A phenylalanine on one of the target's strands marked this site, with the side chains of a binder helix gathered around it. The target was an EAL domain protein from Alphaproteobacteria, and its partner an 80-residue minibinder.

Here is the target: MPTLNQDSSDKNLATQLETIAGDFLSTDKPKPVGKTLAATPIGSEVSQRVFGDDPHHKANTELNEPFRPPGSTSKPGPSKRSKVGKKPSSPLRETAAKHEHSTLQMVADAVQHNQTLLAYQPVTQAMAPRGIAFYEGFIRVLDPAGRVIPARDFMHVVEEKEIGREIDCHALQHGLQALKKFPQVRLSLNMSARSIGYHRWEQLLDRSLKQDPTLGERLVLEINEASAMAAPELVSDFLGRMQKHGIAFALDNFGASTTVIGHFRQLLFDAAKIDGQFVRGIHANRDNQAVVRALIGIAKQFDMFTVAEMVESREDAEFLVSNGVDCLQGYLFGGPSEALPWTEDMKQGKKVN

And here is the starting binder: SLQEFLKLLIRALKSESFDYKKYTYKSLFRFKINNDLSRSTLLPYAEIHQAVDEGPEAQIEIIKKFLKENFPDFDESEFD

Predicted complex (target, then binder):
């Protein structure tokens, strides 16, 4: 029986509860508790084999860098080009401008006609037996040819525009529909801080929670580090409102930008997702090993559950587990899939459609 | 076990040194993540979270109600 530690304040009590929760999981494998029979963890076998055929997940690592193509690093002149001064005889510049406009139009058409979907990737517990803690949903759009376009190919065009808020609405709507249909699923969804206070986004969530309050308990919302640190009062108020519905919050891209540790006193994130730029190849990268140890230490100090993303090799996973990461995500455990990885067809190892 | 975790959470909620606004939610989240998916539907997470502004006594009563409803051998008197 665990005992409360007298040497510390509230943090010691919480640490004791977290230890007990872990012990109960370890000692209760695979016993059912309560009257509802547990399904086996859906993804323990699936995470090893079924979703390893799509390398598109590496796009999240590239999206963590500020998007500045190398051509734009030559100091842009102080003057914007006028439309009269635009050079039709510069095929590369015209092609780039047409590609951005074409991408914007493709996304606008997809949003207007509900040609969006989620791809799902497992987030796996680091400790044995490695069950799936939850899935992450990644927004996709369909182009006019019916091809599935990942967020890395369009989000940079739309994220500062109103259509970017609508993309967040589509991701939320798809995720809530999946949670309603599959009560055994926990799901994380990405959101921009620019969707905080956006009436359509908040109304979608509020309506679903009024219809089924249990949806919040199975929902994780991910907000990237840069957005959280830029508007900490706004984000803190939002977290407090949503956490009352059981919704958990993950700080995404942890370590990728300037972290103001003082903000963690008011920003009560439940999880931190260590940015993939530090994780990929970490077993052979001493500098990233030092960075990740520091990030894990910060997360522990502020009681954040840790997820390492972009885990692609067993050696990298072994390093992360030995350093106390709580969850792992990456192609070692399965890539994102538009097929529903928790269904019986995917458990039988059938190919993703 | 779930019953043992919830009993310890009640004891923590009764302690004046436990910052329940901060740590009840985090403990519930960590327990939820460390259990298989089928168990997440048994806990009254939303009710517990919604009671945070009413004080730790309100949260204790929600947890006790859940324990009585799901564990017939639960002895509430051990928290007197």
């Amino acid at each position: 029986m665990p005992t409360l530690n007298q040497d510390s304040s509230d943090k010691n009590l919480a640490t004791q509860l977290e230890t007990i929760a872990g012990d109960f999981l370890s000692t209760d494998k695979p016993k059912p508790v309560g009257k509802t029979l547990a399904a086996t963890p859906i993804g323990s076998e699936v995470s090893q084999r079924v979703f390893g055929d799509d390398p598109h997940h590496k796009a999240n690592t590239e999206l963590n860098e500020p998007f500045r193509p190398p051509g734009s690093t030559s100091k842009p002149g102080p003057s914007k080009r006028s439309k009269v001064g635009k050079k039709p005889s510069s095929p590369l510049r015209e092609t780039a401008a047409k590609h951005e406009h074409s991408t914007l139009q493709m996304v606008a058409d997809a949003v207007q006609h509900n040609q969006t979907l989620l791809a799902y990737q497992p987030v796996t517990q680091a400790m044995a037996p490695r069950g799936i803690a939850f899935y992450e949903g990644f927004i996709r759009v369909l182009d006019p040819a019916g091809r599935v376009i990942p967020a890395r190919d369009f989000m940079h065009v739309v994220e500062e525009k109103e259509i970017g808020r609508e993309i967040d609405c589509h991701a939320l709507q798809h995720g809530l529909q999946a949670l309603k249909k599959f009560p055994q699923v926990r799901l994380s969804l990405n959101m921009s801080a620019r969707s905080i206070g956006y009436h359509r986004w908040e109304q979608l969530l509020d309506r679903s929670l009024k219809q089924d309050p249990t949806l919040g308990e199975r929902l994780v919302l991910e907000i990237n580090e840069a957005s959280a640190m830029a508007a900490p009062e706004l984000v803190s108020d939002f977290l407090g409102r949503m956490q009352k519905h059981g919704i958990a919050f993950a700080l995404d891209n942890f370590g990728a930008s300037t972290t103001v540790i003082g903000h963690f006193r008011q920003l009560l994130f439940d999880a931190a997702k260590i940015d993939g730029q530090f994780v990929r190849g970490i077993h052979a990268n001493r500098d990233n090993q030092a960075v990740v140890r520091a990030l894990i230490g910060i997360a522990k100090q502020f009681d954040m559950f840790t997820v390492a993303e972009m885990v692609e090799s067993r050696e990298d996973a072994e390093f992360l587990v030995s350093n106390g990461v709580d969850c792992l995500q990456g192609y070692l455990f399965g890539g994102p899939s538009e097929a529903l990885p928790w269904t019986e067809d995917m458990k039988q190892g059938k190919k993703v459609n | 076990s779930l019953q043992e975790f919830l009993k310890l959470l009640i004891r923590a909620l009764k302690s004046e040194s436990f910052d329940y606004k901060k740590y009840t939610y985090k403990s519930l989240f960590r327990f939820k993540i460390n259990n298989d998916l089928s168990r997440s539907t048994l806990l009254p997470y939303a009710e517990i979270h919604q009671a945070v502004d009413e004080g730790p006594e309100a949260q204790i009563e929600i947890i006790k109600k859940f324990l009585k409803e799901n564990f017939p051998d639960f002895d509430e008197s051990e928290f007197d």

Every structure and outcome I'll describe was computed rather than measured, with each substitution judged from its predicted interface.

## I to K at position 33

Let's begin in the binder's second helix, where I33 lay against the target's A133, F134 and that phenylalanine, F305. So here's the deal with the lysine mutant: it was predicted to bind worse than the start, which remained the running best. No reliable pose emerged, but a charge was probably unwelcome on so hydrophobic a patch.

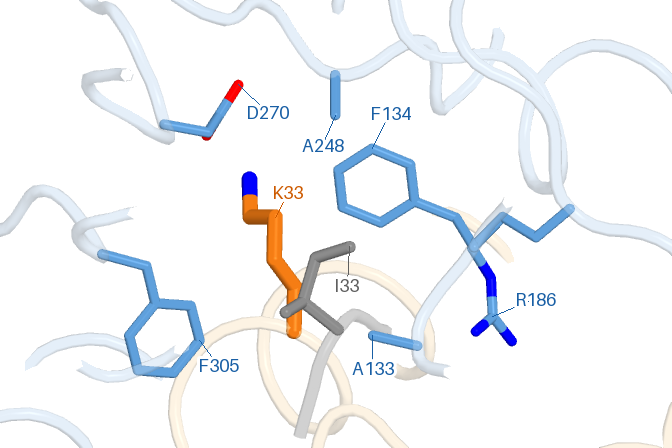
I to K at position 33, with the old side chain gray, the new one orange, and target residues including A133, F134 and F305 blue. Only one of the repeated predictions is pictured each time, with dashes for its possible hydrogen bonds; the text follows the consensus of the predictions, so the two can differ.

## Y to S at position 25

In the same helix, Y25 touched the target's Q243, G246 and D270 and hydrogen-bonded to the backbone of I247 and A248. The way I see it, serine was a gain for predicted binding, and this mutant became the running best. S25 only grazed D270. Elsewhere, binder N34 reached target G22, while binder D53 lost its salt bridge to target K244. Perhaps the bulky ring had hindered the helix from settling, despite its contacts.

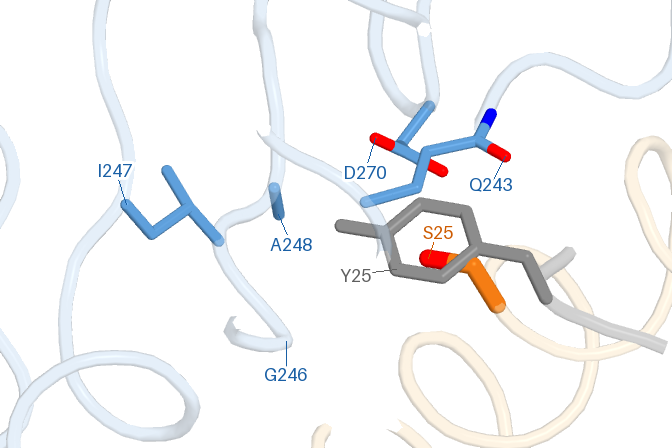
Y to S at position 25, beside target Q243, G246 and D270.

## T to V at position 41

Over in the binder's third helix, T41 had no lasting contact with the target. My summary for valine: a predicted setback, so it was dropped. The mutant could not be placed with confidence, leaving no contacts to explain the result.

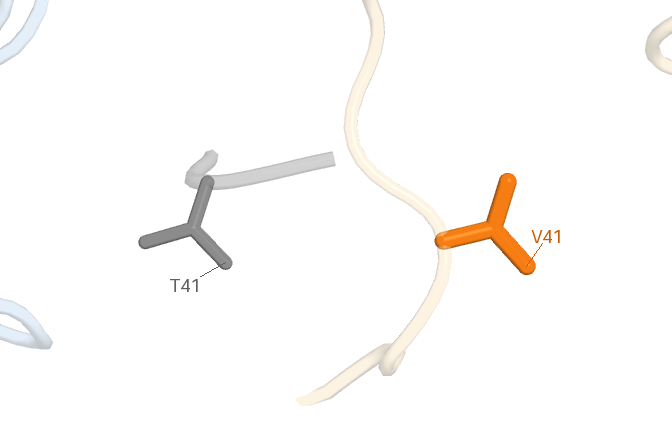
T to V at position 41, laid onto the earlier design's pose, with no target residue near enough to draw.

## S to D at position 40

Next door, binder S40 just brushed the target's E217 and R218. The aspartate mutant was expected to bind far more strongly than the running best, and it took over. D40 itself had no steady partner, but target E217 gained a salt bridge from binder K32 and a hydrogen bond from binder H49. I suspect an indirect effect, since aspartate near a helix's beginning can stabilize it.

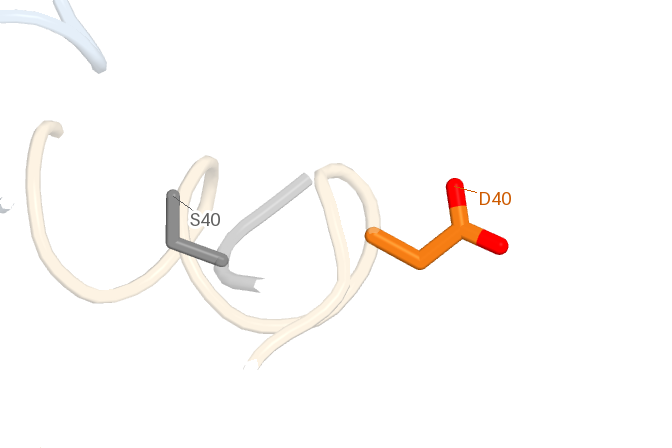
S to D at position 40, with the old binder laid onto the new pose and no target residue near enough to draw.

## K to Y at position 32

Besides that salt bridge, K32 in the second helix made hydrogen bonds involving backbone with target R186 and E217. Once tyrosine was in the sequence, computed affinity was far lower, so lysine stayed. The ring rested on target R186 and R218, but the salt bridge vanished, as did binder H49's bond to E217. Packing apparently could not replace a positive charge facing that glutamate.

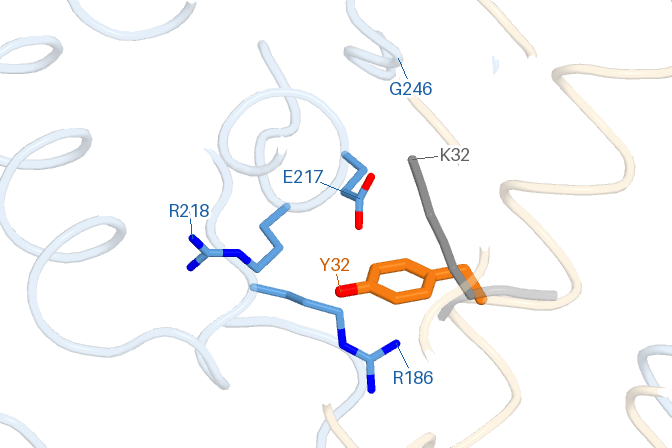
K to Y at position 32, among target R186, E217, R218 and G246.

## Y to N at position 45

The binder's Y45 leaned on the same target glutamate from the third helix. Carrying asparagine, the binder was predicted to bind far worse than the running best. N45 still touched E217, but the pose moved, and binder K32 lost its backbone hydrogen bond to target R186. A small polar side chain may have lacked the bulk to brace this arrangement.

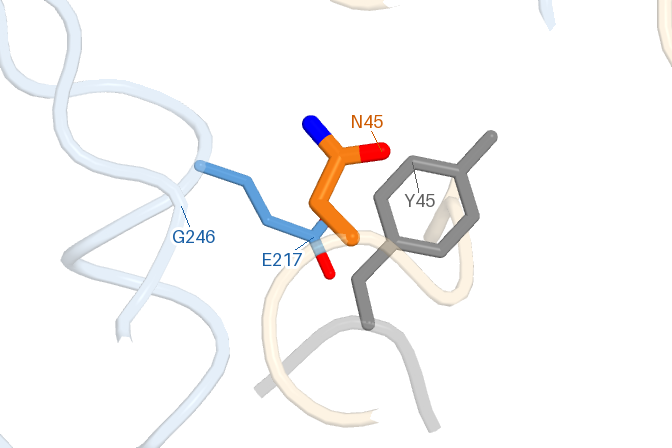
Y to N at position 45, beside target E217 and G246.

## Q to V at position 50

Farther along that helix, Q50 made only glancing contact with target P213 and K244. Here's the deal with valine: modelled binding was far worse, and glutamine stayed. V50 still skimmed K244, while binder R30 and F31 lost their packing against target E18 and A21. The local contacts don't explain so large a loss, though valine's poor fit to helices might.

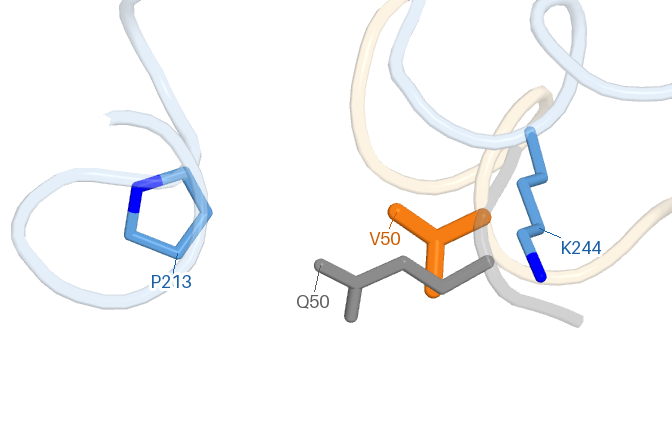
Q to V at position 50, near target P213 and K244.

## I to E at position 33

In the running best, I33 still sat on the target's A133, F134 and F305. As I see it, glutamate was a large loss for predicted binding, and it was discarded. E33 kept F305 and made a backbone hydrogen bond to target Q125, but left A133 and F134 as the pose shifted. With both charges faring poorly, I infer that this patch preferred a nonpolar partner.

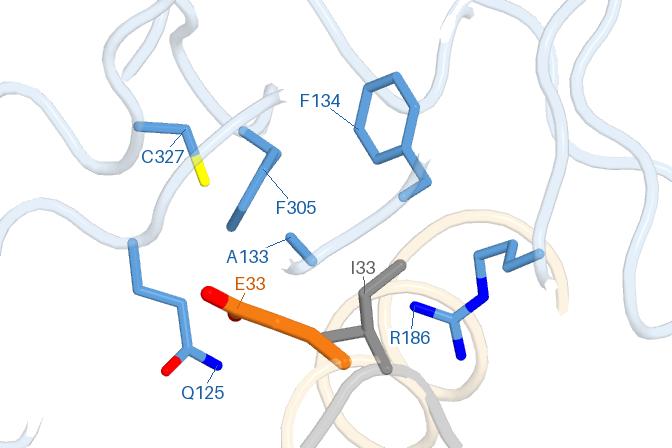
I to E at position 33, with target Q125, A133, F134 and F305.

## F to L at position 29

One helical turn away, binder F29 pressed against the target's A248, D270 and F305. The summary for leucine: a major predicted setback, leaving the running best unchanged. L29 held on to A248 and F305 but no longer reached D270. Being hydrophobic was apparently not enough without the ring's reach and flat face.

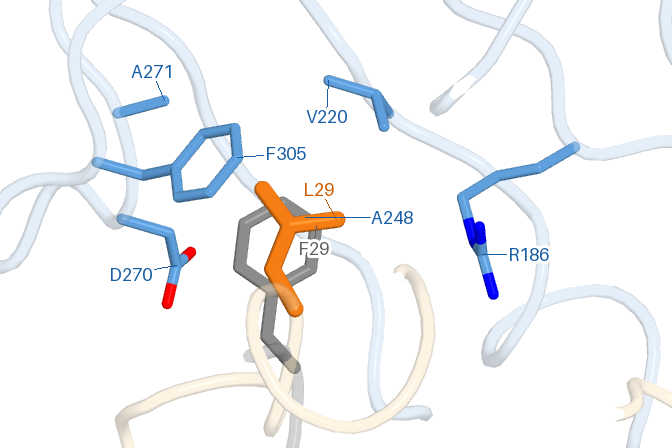
F to L at position 29, facing target A248, D270 and F305.

## L to Q at position 42

From the binder's third helix, L42 nestled against target T214, E217 and R218. The glutamine mutant was expected to show far weaker binding than the running best. Q42 found no stable contact, and binder K32 and H49 lost their salt bridge and hydrogen bond to E217. Charged side chains have nonpolar stems, and leucine probably used those to anchor the helix.

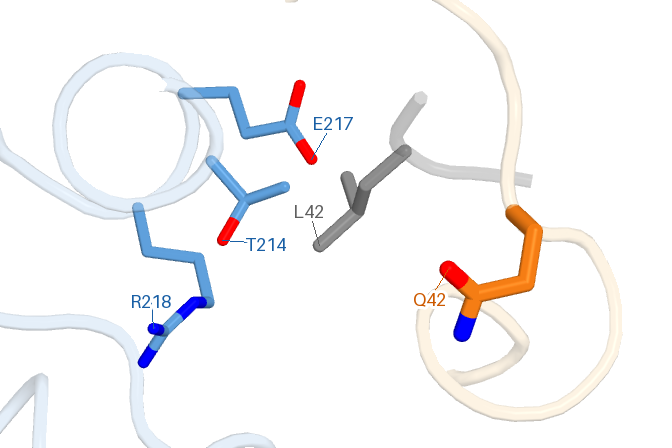
L to Q at position 42, beside target T214, E217 and R218.

## Y to F at position 45

This substitution removed just the hydroxyl from binder Y45, which lay against target E217. With phenylalanine in the sequence, predicted affinity was higher, and the mutant became the running best. F45 touched the same glutamate, so the contacts don't explain the gain. Taken with the asparagine result, it suggested that the ring was useful and the hydroxyl dispensable.

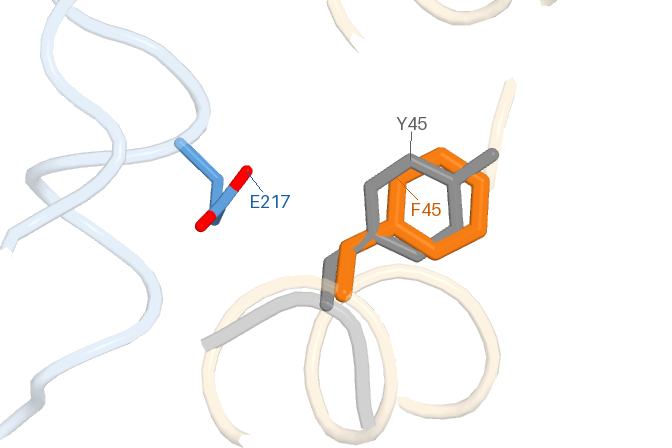
Y to F at position 45, next to target E217.

## F to Y at position 29

Here a hydroxyl was added to binder F29, the ring resting on target A248, D270 and F305. Carrying tyrosine, the binder was modelled as binding worse than the running best, so phenylalanine stayed. Y29 kept those neighbours, but binder R30 lost its salt bridge to target D326, and binder D19 its backbone hydrogen bond to target D10. Since leucine had also lost, the spot seemed closely fitted to phenylalanine.

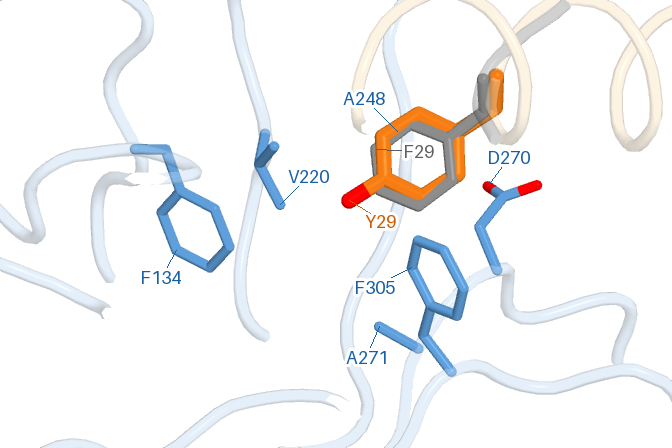
F to Y at position 29, among target A248, D270 and F305.

## K to R at position 26

In the binder's second helix, K26 hydrogen-bonded to the backbone of target F269, F302 and D303. The deal with arginine was that predicted binding stayed about the same, and it wasn't carried forward. R26 traded the backbone bond to D303 for a salt bridge, while binder R30 lost its bridge to target D326. Those changes may have cancelled out.

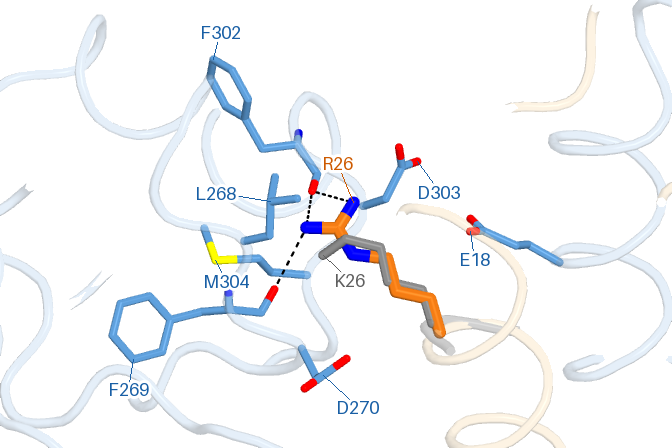
K to R at position 26, with target F269, F302 and D303.

## Y to V at position 23

Earlier in that helix, Y23 lay across the target's D10 and A14. The valine mutant was expected to bind on par with the running best, which kept its place. V23 made no consistent contact and the pose shifted, with binder S25 gaining a hydrogen bond to target D270. The tyrosine's contacts were apparently replaceable.

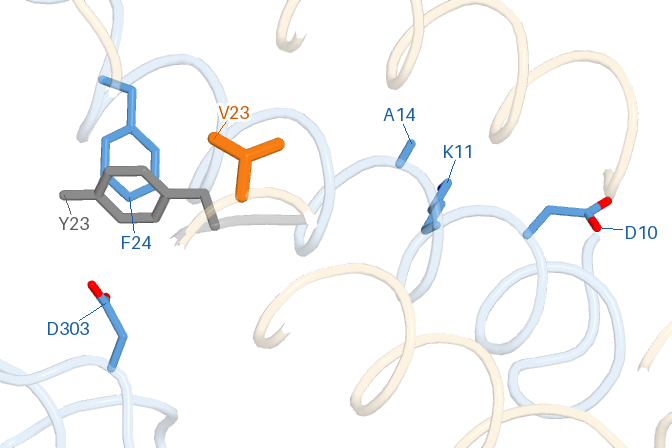
Y to V at position 23, with target D10, K11 and A14.

## F to Y at position 31

Also in the second helix, binder F31 touched target A21. To my eye, tyrosine was a non-event for predicted binding, and it was not kept. Y31 contacted both A21 and target F24, so there was presumably room for a hydroxyl, but little to gain from it.

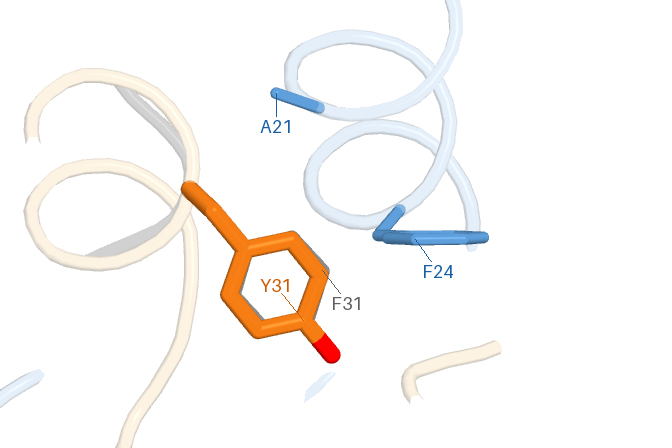
F to Y at position 31, beside target A21 and F24.

## What the predictions favored

The overall best carried Y to S at position 25, S to D at position 40 and Y to F at position 45. It was predicted to bind far better than the start, with a confidently modelled interface.

Here is its sequence: SLQEFLKLLIRALKSESFDYKKYTSKSLFRFKINNDLSRDTLLPFAEIHQAVDEGPEAQIEIIKKFLKENFPDFDESEFD

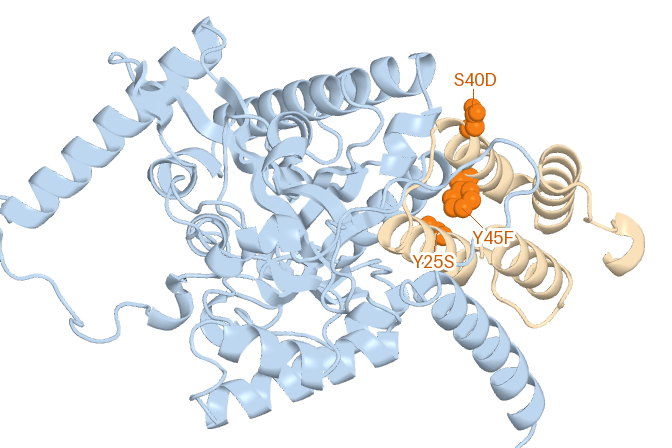
The whole final complex, with the target pale blue, the binder pale orange and the side chains that differ from the start as orange spheres.

So what did this target want? Around its F305, the predictions favored a plain phenyl ring at binder position 29 and a nonpolar side chain at 33. Around its E217, they favored lysine at 32, leucine at 42 and phenylalanine at 45, with binder H49 supplying a hydrogen bond. They also preferred a small serine at 25, aspartate at 40 and glutamine at 50, although these hardly met the target. Position 26 accepted either lysine or arginine, and 23 and 31 tolerated the substitutions tried.

What the predictions would have you avoid is charge at 33, a reshaped ring at 29, loss of the positive charge at 32, polar amides at 42 or 45, and valine at 41 or 50.